Biochemist: Which surface does this minibinder cover on its target, a VapC family toxin of a type II toxin-antitoxin system from an Acidimicrobiaceae bacterium?

The target sequence is MKFVDTSWWVAWALPDDARHNDALAMSARLGDGERLLTTSLVVGETWTFLRYRDGHRTAVGFLDEVEDFGSVGKLTVHAVTTEEQPRVWRWLRRHNERPYSSVDATSFEVMRARRLREALTFVLRV

The starting binder is MIDDDDSLSPDDLALAFALAGDFAKNNKDSDYALVRVDFDDDYVYVTIYDPDDNVLRRMRVKK

Folding the sequences together gives this model.
């Protein structure tokens, strides 16, 4: 199971993104047994970026694809819970070495809790 | 080499992704798409793959 962040989703959803073809090729190489995990915050961040960068049609198309992946069991969208929030906020309060977003901090906590060690990301863009 | 008793923490994940970000910043012509994080008692290990699953870089940082 691999975590998927905003930068990868954006590349995958935008035909004009320089890395769009790479994201498509990576998704095509995922085996039928490979599952993806993302968070509700990542989905929200991706929606906002697509809505402002390209438009409503592209942003809706992204949601449709997320739902399609979920319906066939290839993707889990983890809903961030009230039990997780205090750990994430405590982490954010302790960490000033870099300008971490709340989305990043939540992603790190979800990866820890799920023991995930692999992420699909084009880190530079996010 | 992977030790789940000392578990991969949010601190270790943040450090791993910071290393990946620094690599990507210094290698702007390299597209990478997969970051794998491993650890032992002393180190966090980061492996960066290109979109074709070739290893671009292996790095480590002391915990």
């Amino acid at each position: 199971m691999k975590f998927v962040d905003t930068s990868w989703w954006v590349a995958w959803a935008l035909p004009d993104d320089a890395r769009h073809n790479d994201a498509l090729a990576m998704s095509a190489r995922l085996g039928d047994g490979e599952r993806l995990l993302t968070t509700s915050l990542v989905v929200g961040e991706t929606w906002t970026f697509l809505r402002y960068r390209d438009g409503h049609r592209t942003a809706v198309g992204f949601l449709d694809e997320v739902e399609d992946f979920g319906s066939v069991g290839k993707l889990t969208v983890h809903a961030v819970t009230t039990e997780e929030q205090p750990r994430v906020w405590r982490w954010l309060r302790r960490h000033n070495e870099r300008p971490y977003s709340s989305v990043d901090a939540t992603s790190f906590e979800v990866m820890r809790a799920r023991r995930l060690r692999e992420a699909l990301t084009f880190v530079l863009r996010v | 080499m992977i030790d789940d008793d000392d578990s991969l923490s949010p601190d270790d994940l943040a450090l791993a992704f910071a290393l990946a970000g620094d690599f990507a910043k210094n290698n702007k012509d390299s597209d990478y798409a997969l970051v794998r994080v491993d650890f032992d008692d002393d180190y966090v290990y980061v492996t960066i793959y290109d979109p074709d699953d070739n290893v671009l870089r292996r790095m480590r940082v002391k915990k």

Structural biologist: The binder's helix lies across the target's Trp91, Phe108 and Met111, and its first strand pairs with the target's backbone from Arg117 to Thr121. Several target arginines border this surface. All structures and binding effects here are model predictions, so experiments might show something different.

Biochemist: What does Asp4Glu do in the binder's opening loop?

Structural biologist: Predicted binding is essentially unchanged, so the starting design remains the incumbent, the best so far, on which each mutant is built. Neither acid makes a lasting contact with the target.

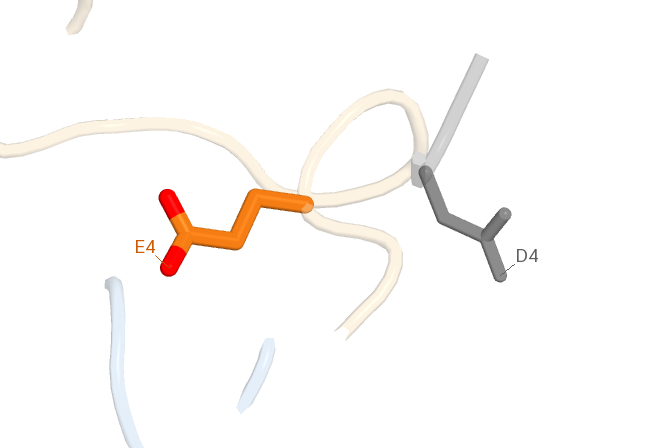
Asp4Glu, with the old side chain gray and the new one orange; target residues, blue in these close-ups, are too distant to appear. These views use one predicted model apiece and draw its polar contacts as dashes; the text follows the consensus of the predictions, so the two can differ.

Biochemist: And Asp4Tyr with Pro10Glu and Ala14Ile in the helix?

Structural biologist: That mutant is predicted to impair binding severely and is dropped. Pro10 originally rests against the target's Trp91 and Arg112, and Ala14 against Trp91, Tyr100 and Phe108. Charge or bulk may fit this aromatic patch poorly, but the mutant's placement is too uncertain to show new contacts.

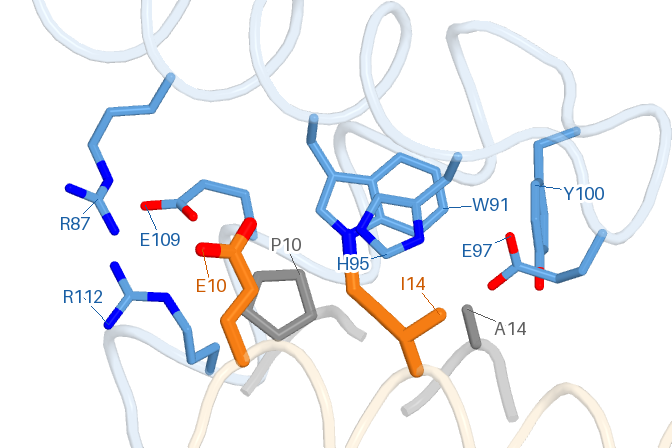
Pro10Glu and Ala14Ile, with target residues including Trp91, Tyr100 and Arg112.

Biochemist: What about Asp4Ala alone?

Structural biologist: The predicted effect is neutral, and the incumbent stays. Position 4 still has no stable partner, although the binder's Asp6 gains a salt bridge to the target's Arg115.

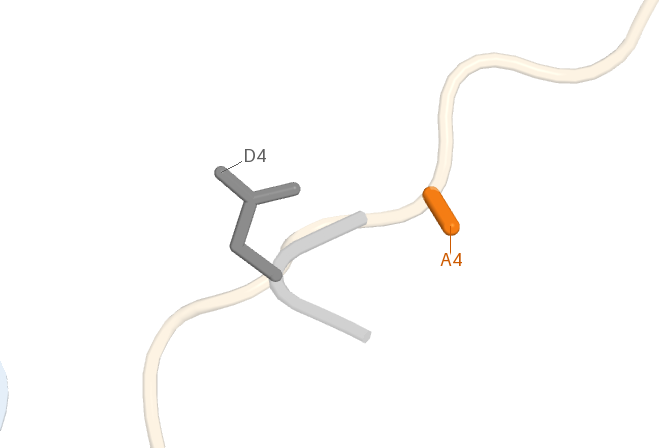
Asp4Ala, with no target residue near enough to draw.

Biochemist: How does Gly21Glu fare in the helix?

Structural biologist: It is predicted to improve binding and becomes the incumbent. Glycine only grazes the target's Val123, whereas glutamate forms a salt bridge with the target's Arg98, already a partner of the binder's Asp22. The added charge pairing probably explains the gain.

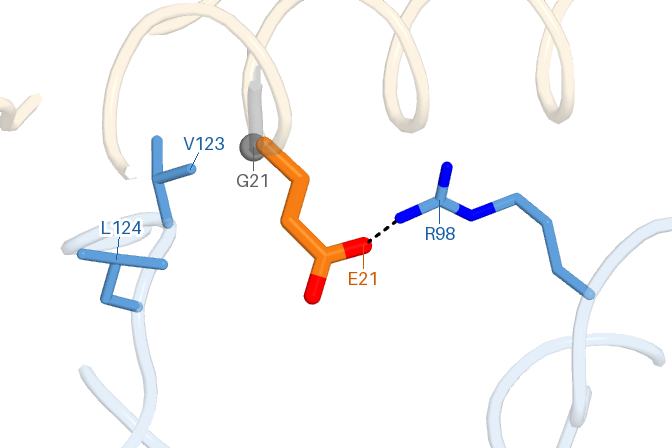
Gly21Glu, with the target's Arg98, Val123 and Leu124.

Biochemist: What happens with Ala33Val, Arg36Met and Phe39Leu along the first strand?

Structural biologist: The predicted effect is negative, so these are discarded. Val33 keeps alanine's contacts with the target's Met26 and Thr121. Met36 still touches the target's Glu118 but cannot form arginine's salt bridge, and Leu39 scarcely reaches the target's Arg117, where phenylalanine packed. Either loss could matter.

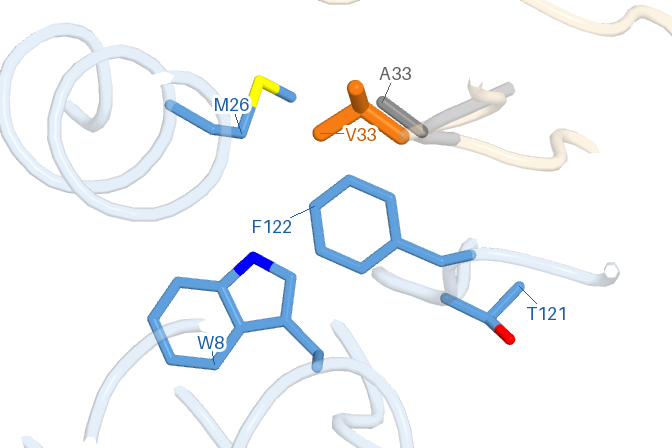
Ala33Val, with the target's Trp8, Met26, Thr121 and Phe122.

Biochemist: And Asp22Gln in the helix with Val35Trp in the strand?

Structural biologist: This pair is predicted to impair binding and is set aside. Glutamine gives up the salt bridge to the target's Arg98. Trp35 adds packing on the target's Ala119 and a hydrogen bond to Thr121, but the binder's Ala33 loses its backbone bond to Thr121, and Arg36 its bridge to the target's Glu118. The large ring may disturb the strand pairing.

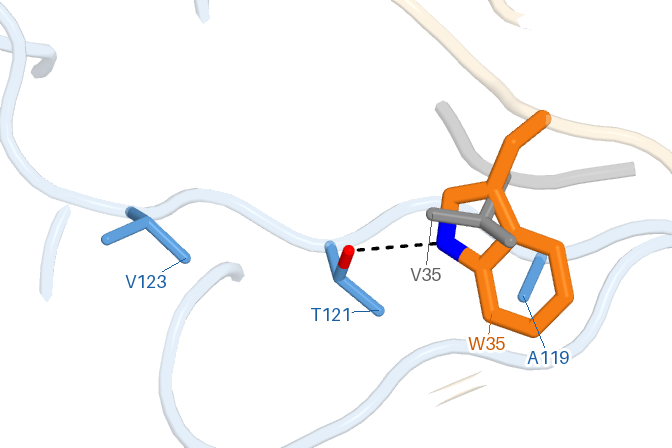
Val35Trp, with the target's Ala119, Thr121 and Val123.

Biochemist: What of Asp3Ser and Tyr32Asp in the loops, with Arg36Val?

Structural biologist: Their predicted effect is negative, leaving the incumbent in place. Ser3 loses a marginal contact with the target's Arg115. Asp32 stays against the target's Val123 and gains a salt bridge to Arg19, while Val36 forfeits the bridge to the target's Glu118. The new charge pair may not repay the loss of the old one and the aromatic ring.

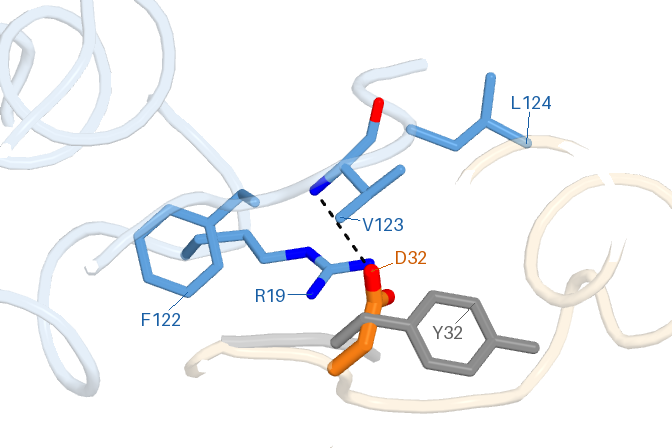
Tyr32Asp, with the target's Arg19, Phe122, Val123 and Leu124.

Biochemist: How about Ala18Ile in the helix with Asp31Ser?

Structural biologist: Predicted binding hardly moves, and neither is kept. Ile18 touches the target's Arg98 as alanine did. Ser31 replaces a like-charge encounter with the target's Asp22 by a hydrogen bond, but the binder's own Asp22 loses its bridge to Arg98. These changes may cancel.

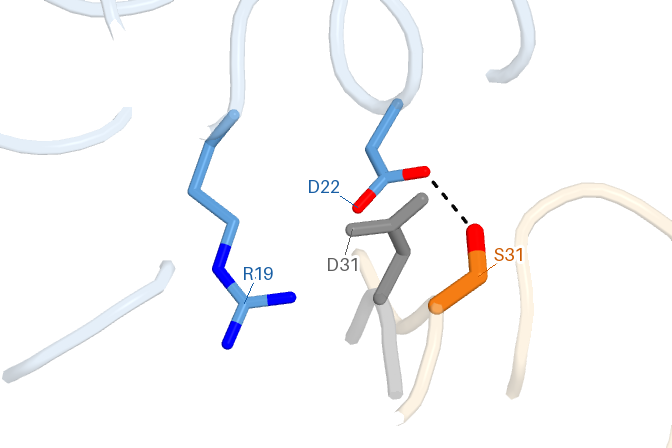
Asp31Ser, with the target's Arg19 and Asp22.

Biochemist: And Ala33Glu with the loop replacement Asp53Asn?

Structural biologist: The predicted effect is negligible, so the incumbent holds. Glu33 retains its backbone bond to the target's Thr121 and reaches further, hydrogen bonding to Trp8 and touching Asp22 and Phe122. Asn53 surrenders a salt bridge to the target's Arg29, perhaps offsetting that.

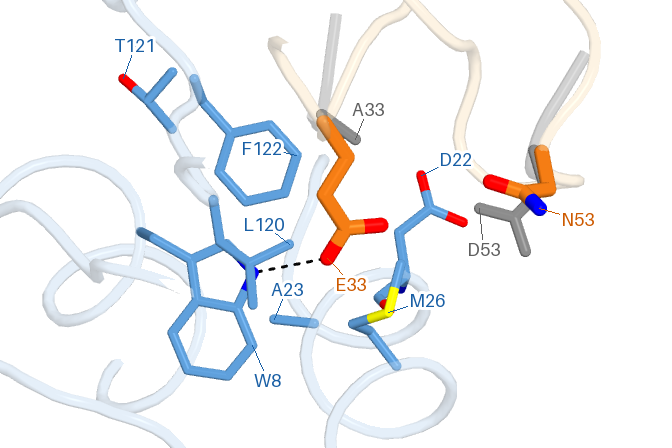
Ala33Glu and Asp53Asn, with target residues including Trp8, Asp22, Met26 and Phe122.

Biochemist: What do Ala33Ile and Val37Tyr do to the strand?

Structural biologist: They are predicted to impair binding greatly and go no further. Both positions keep their backbone bonds. Ile33 loses alanine's packing on the target's Met26, while Tyr37 adds packing on the target's Met111, Arg117 and Ala119. Crowding is possible, but the contacts do not explain so large a drop.

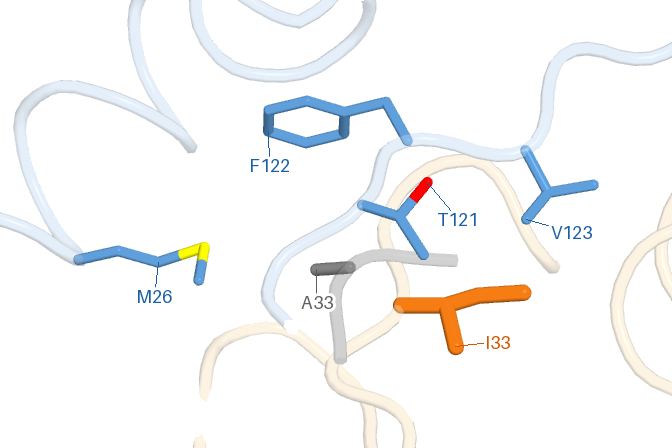
Ala33Ile, with the target's Met26, Thr121, Phe122 and Val123.

Biochemist: What about Ser7Pro and Leu8Pro in the opening loop, with Val35Ile?

Structural biologist: The predicted effect is positive, and this mutant takes over as incumbent. The old loop residues only brush the target, whereas Pro7 lies against its Arg112 and Arg115, and Pro8 against Arg117. Prolines restrict the backbone and may steady the loop, though no replacement can be credited alone. Ile35 keeps valine's contacts with the target's Ala119 and Thr121. The binder's Arg36 loses its bridge to the target's Glu118 here too, so that bridge seems dispensable.

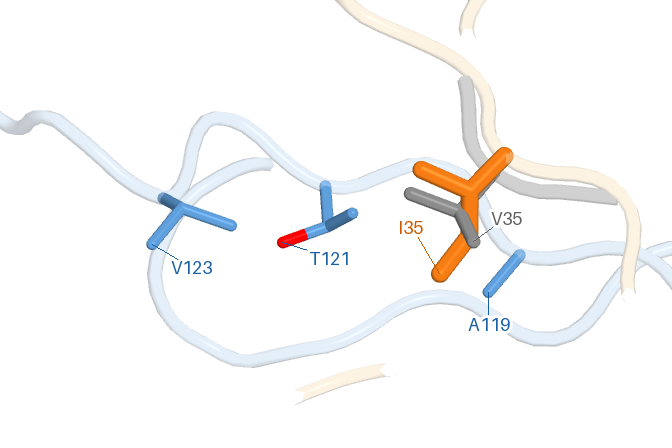
Val35Ile, with the target's Ala119, Thr121 and Val123.

Biochemist: And Asp31Ser with Asp38Arg in the strand?

Structural biologist: No real change in binding is predicted, and both are left behind. Ser31 again hydrogen bonds to the target's Asp22, but gives up the salt bridge that Asp31 makes to the target's Arg19 in this incumbent. Arg38 loses aspartate's bridge to the target's Arg117. Relief of repulsion may balance those losses.

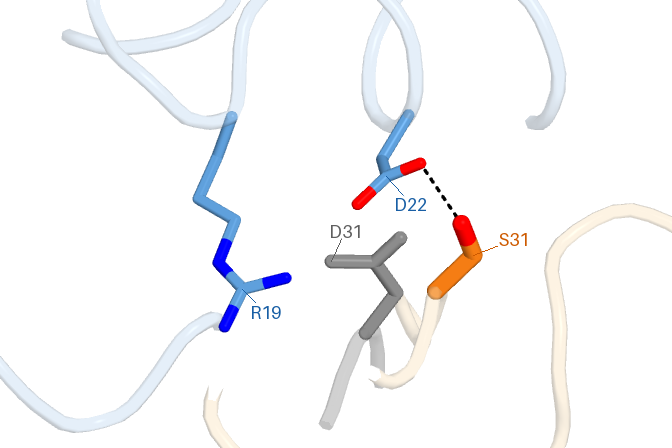
Asp31Ser, with the target's Arg19 and Asp22.

Biochemist: How do Pro7Asp, Tyr32Phe and Ala33Val fare?

Structural biologist: Their predicted effect is neutral, so none is adopted. Asp7 trades packing on the target's Arg112 for a salt bridge to Arg115. Phe32 preserves the contact with the target's Val123, and Val33 those with Met26, Thr121 and Phe122, suggesting both are tolerated.

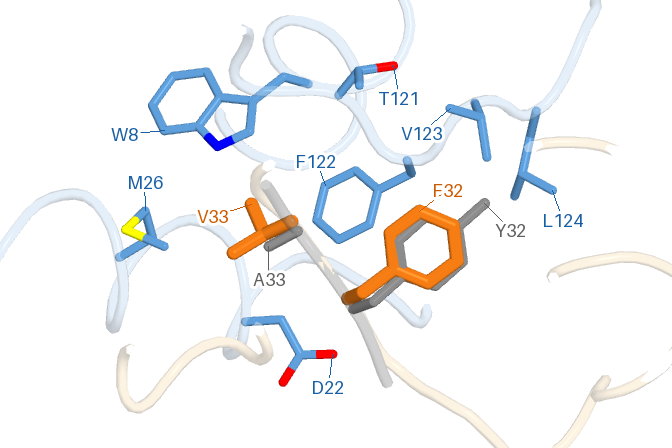
Ala33Val and Tyr32Phe, with target residues including Met26, Phe122 and Val123.

Biochemist: What if Tyr32Phe comes with Asp31Ile?

Structural biologist: That combination is predicted to improve binding, making it the incumbent. Ile31 abandons the bridge to the target's Arg19, escapes the like charge of its Asp22 and settles against its Phe122. Phe32 still meets the target's Val123. Swapping an awkward charge for nonpolar contact plausibly helps, though neither replacement is seen alone.

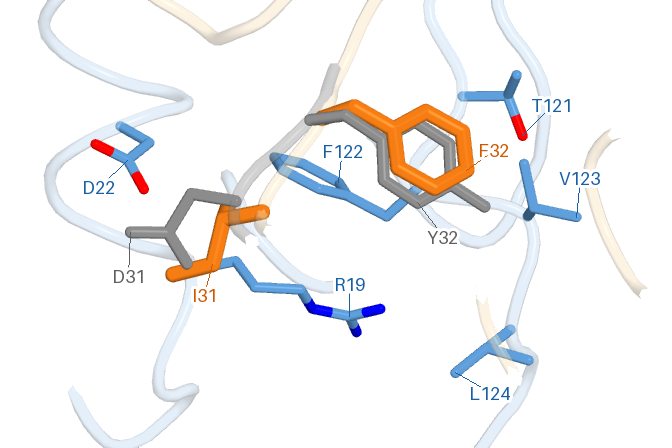
Tyr32Phe and Asp31Ile, with target residues including Arg19, Asp22, Phe122 and Val123.

Biochemist: And Ile31Asn and Pro51Ala in the loops, with Ile48Leu in the second strand?

Structural biologist: The predicted effect is positive, and all three enter the incumbent. Asn31 exchanges packing on the target's Phe122 for a backbone hydrogen bond to Arg19, which the binder's Phe32 also gains. Ala51 retains proline's contacts with the target's Asp22, Met26 and Arg29, and position 48 has no lasting target contact either way. A better seated loop around position 31 is one possible explanation.

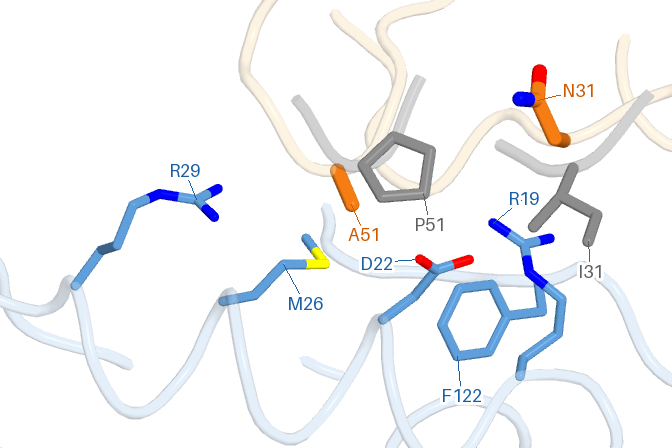
Pro51Ala and Ile31Asn, with the target's Arg19, Asp22, Met26, Arg29 and Phe122.

Biochemist: What about Asp6Met in the opening loop with Pro10Ala?

Structural biologist: Predicted binding stays about level, and the incumbent is retained. Met6 keeps the hydrogen bond to the target's Arg117, which needs only the binder's backbone. Ala10 still touches the target's Trp91 and Phe108 but loses Arg112, which the binder's Leu13 picks up.

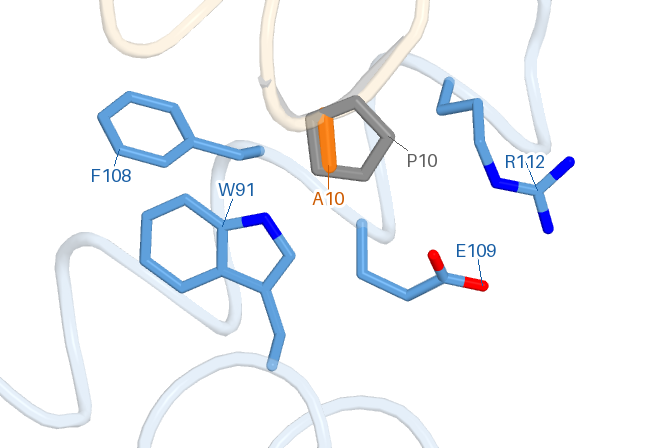
Pro10Ala, with the target's Trp91, Phe108, Glu109 and Arg112.

Biochemist: Which design comes out best overall?

Structural biologist: The one carrying Ser7Pro, Leu8Pro, Gly21Glu, Asp31Asn, Tyr32Phe, Val35Ile, Ile48Leu and Pro51Ala. It is predicted to improve binding greatly over the start, with a confidently modelled interface.

Its sequence is MIDDDDPPSPDDLALAFALAEDFAKNNKDSNFALIRVDFDDDYVYVTLYDADDNVLRRMRVKK

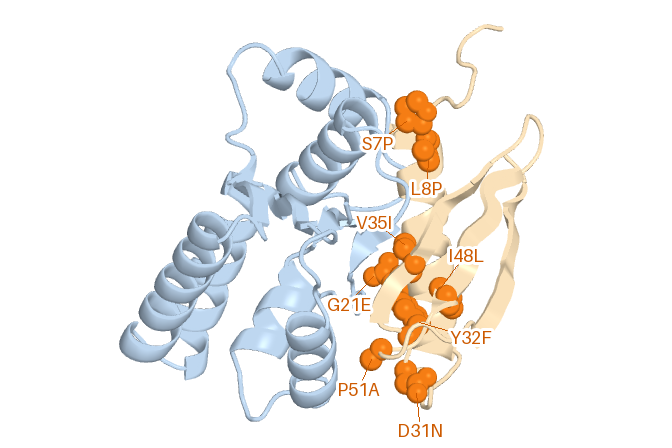
The final complex, with the target pale blue, the binder pale orange and side chains that differ from the start as orange spheres.

Biochemist: So what does this target want from a binder?

Structural biologist: The predictions favor a nonpolar helix face, with small residues at binder positions 10 and 14 against the target's Trp91, and Leu13 and Phe17 over its Phe108 and Met111. The binder's Asp11 supplies hydrogen bonds to the target's Trp91 and His95. Acids at binder positions 21 and 22 suit the target's Arg98, with Glu21 the only gain traced to a single replacement. The binder's Asp38 and Asp52 meet the target's Arg117 and Arg29.

They also favor backbone pairing through binder positions 33, 35 and 37, with modest side chains such as alanine, isoleucine and valine, respectively. In the binder's loops, prolines at 7 and 8 and an uncharged residue at 31 beside an aromatic one at 32 accompany predicted gains. They caution against large aromatics at 35 or 37, isoleucine at 33, and charge at 10 with bulk at 14, although each warning rests on combined replacements.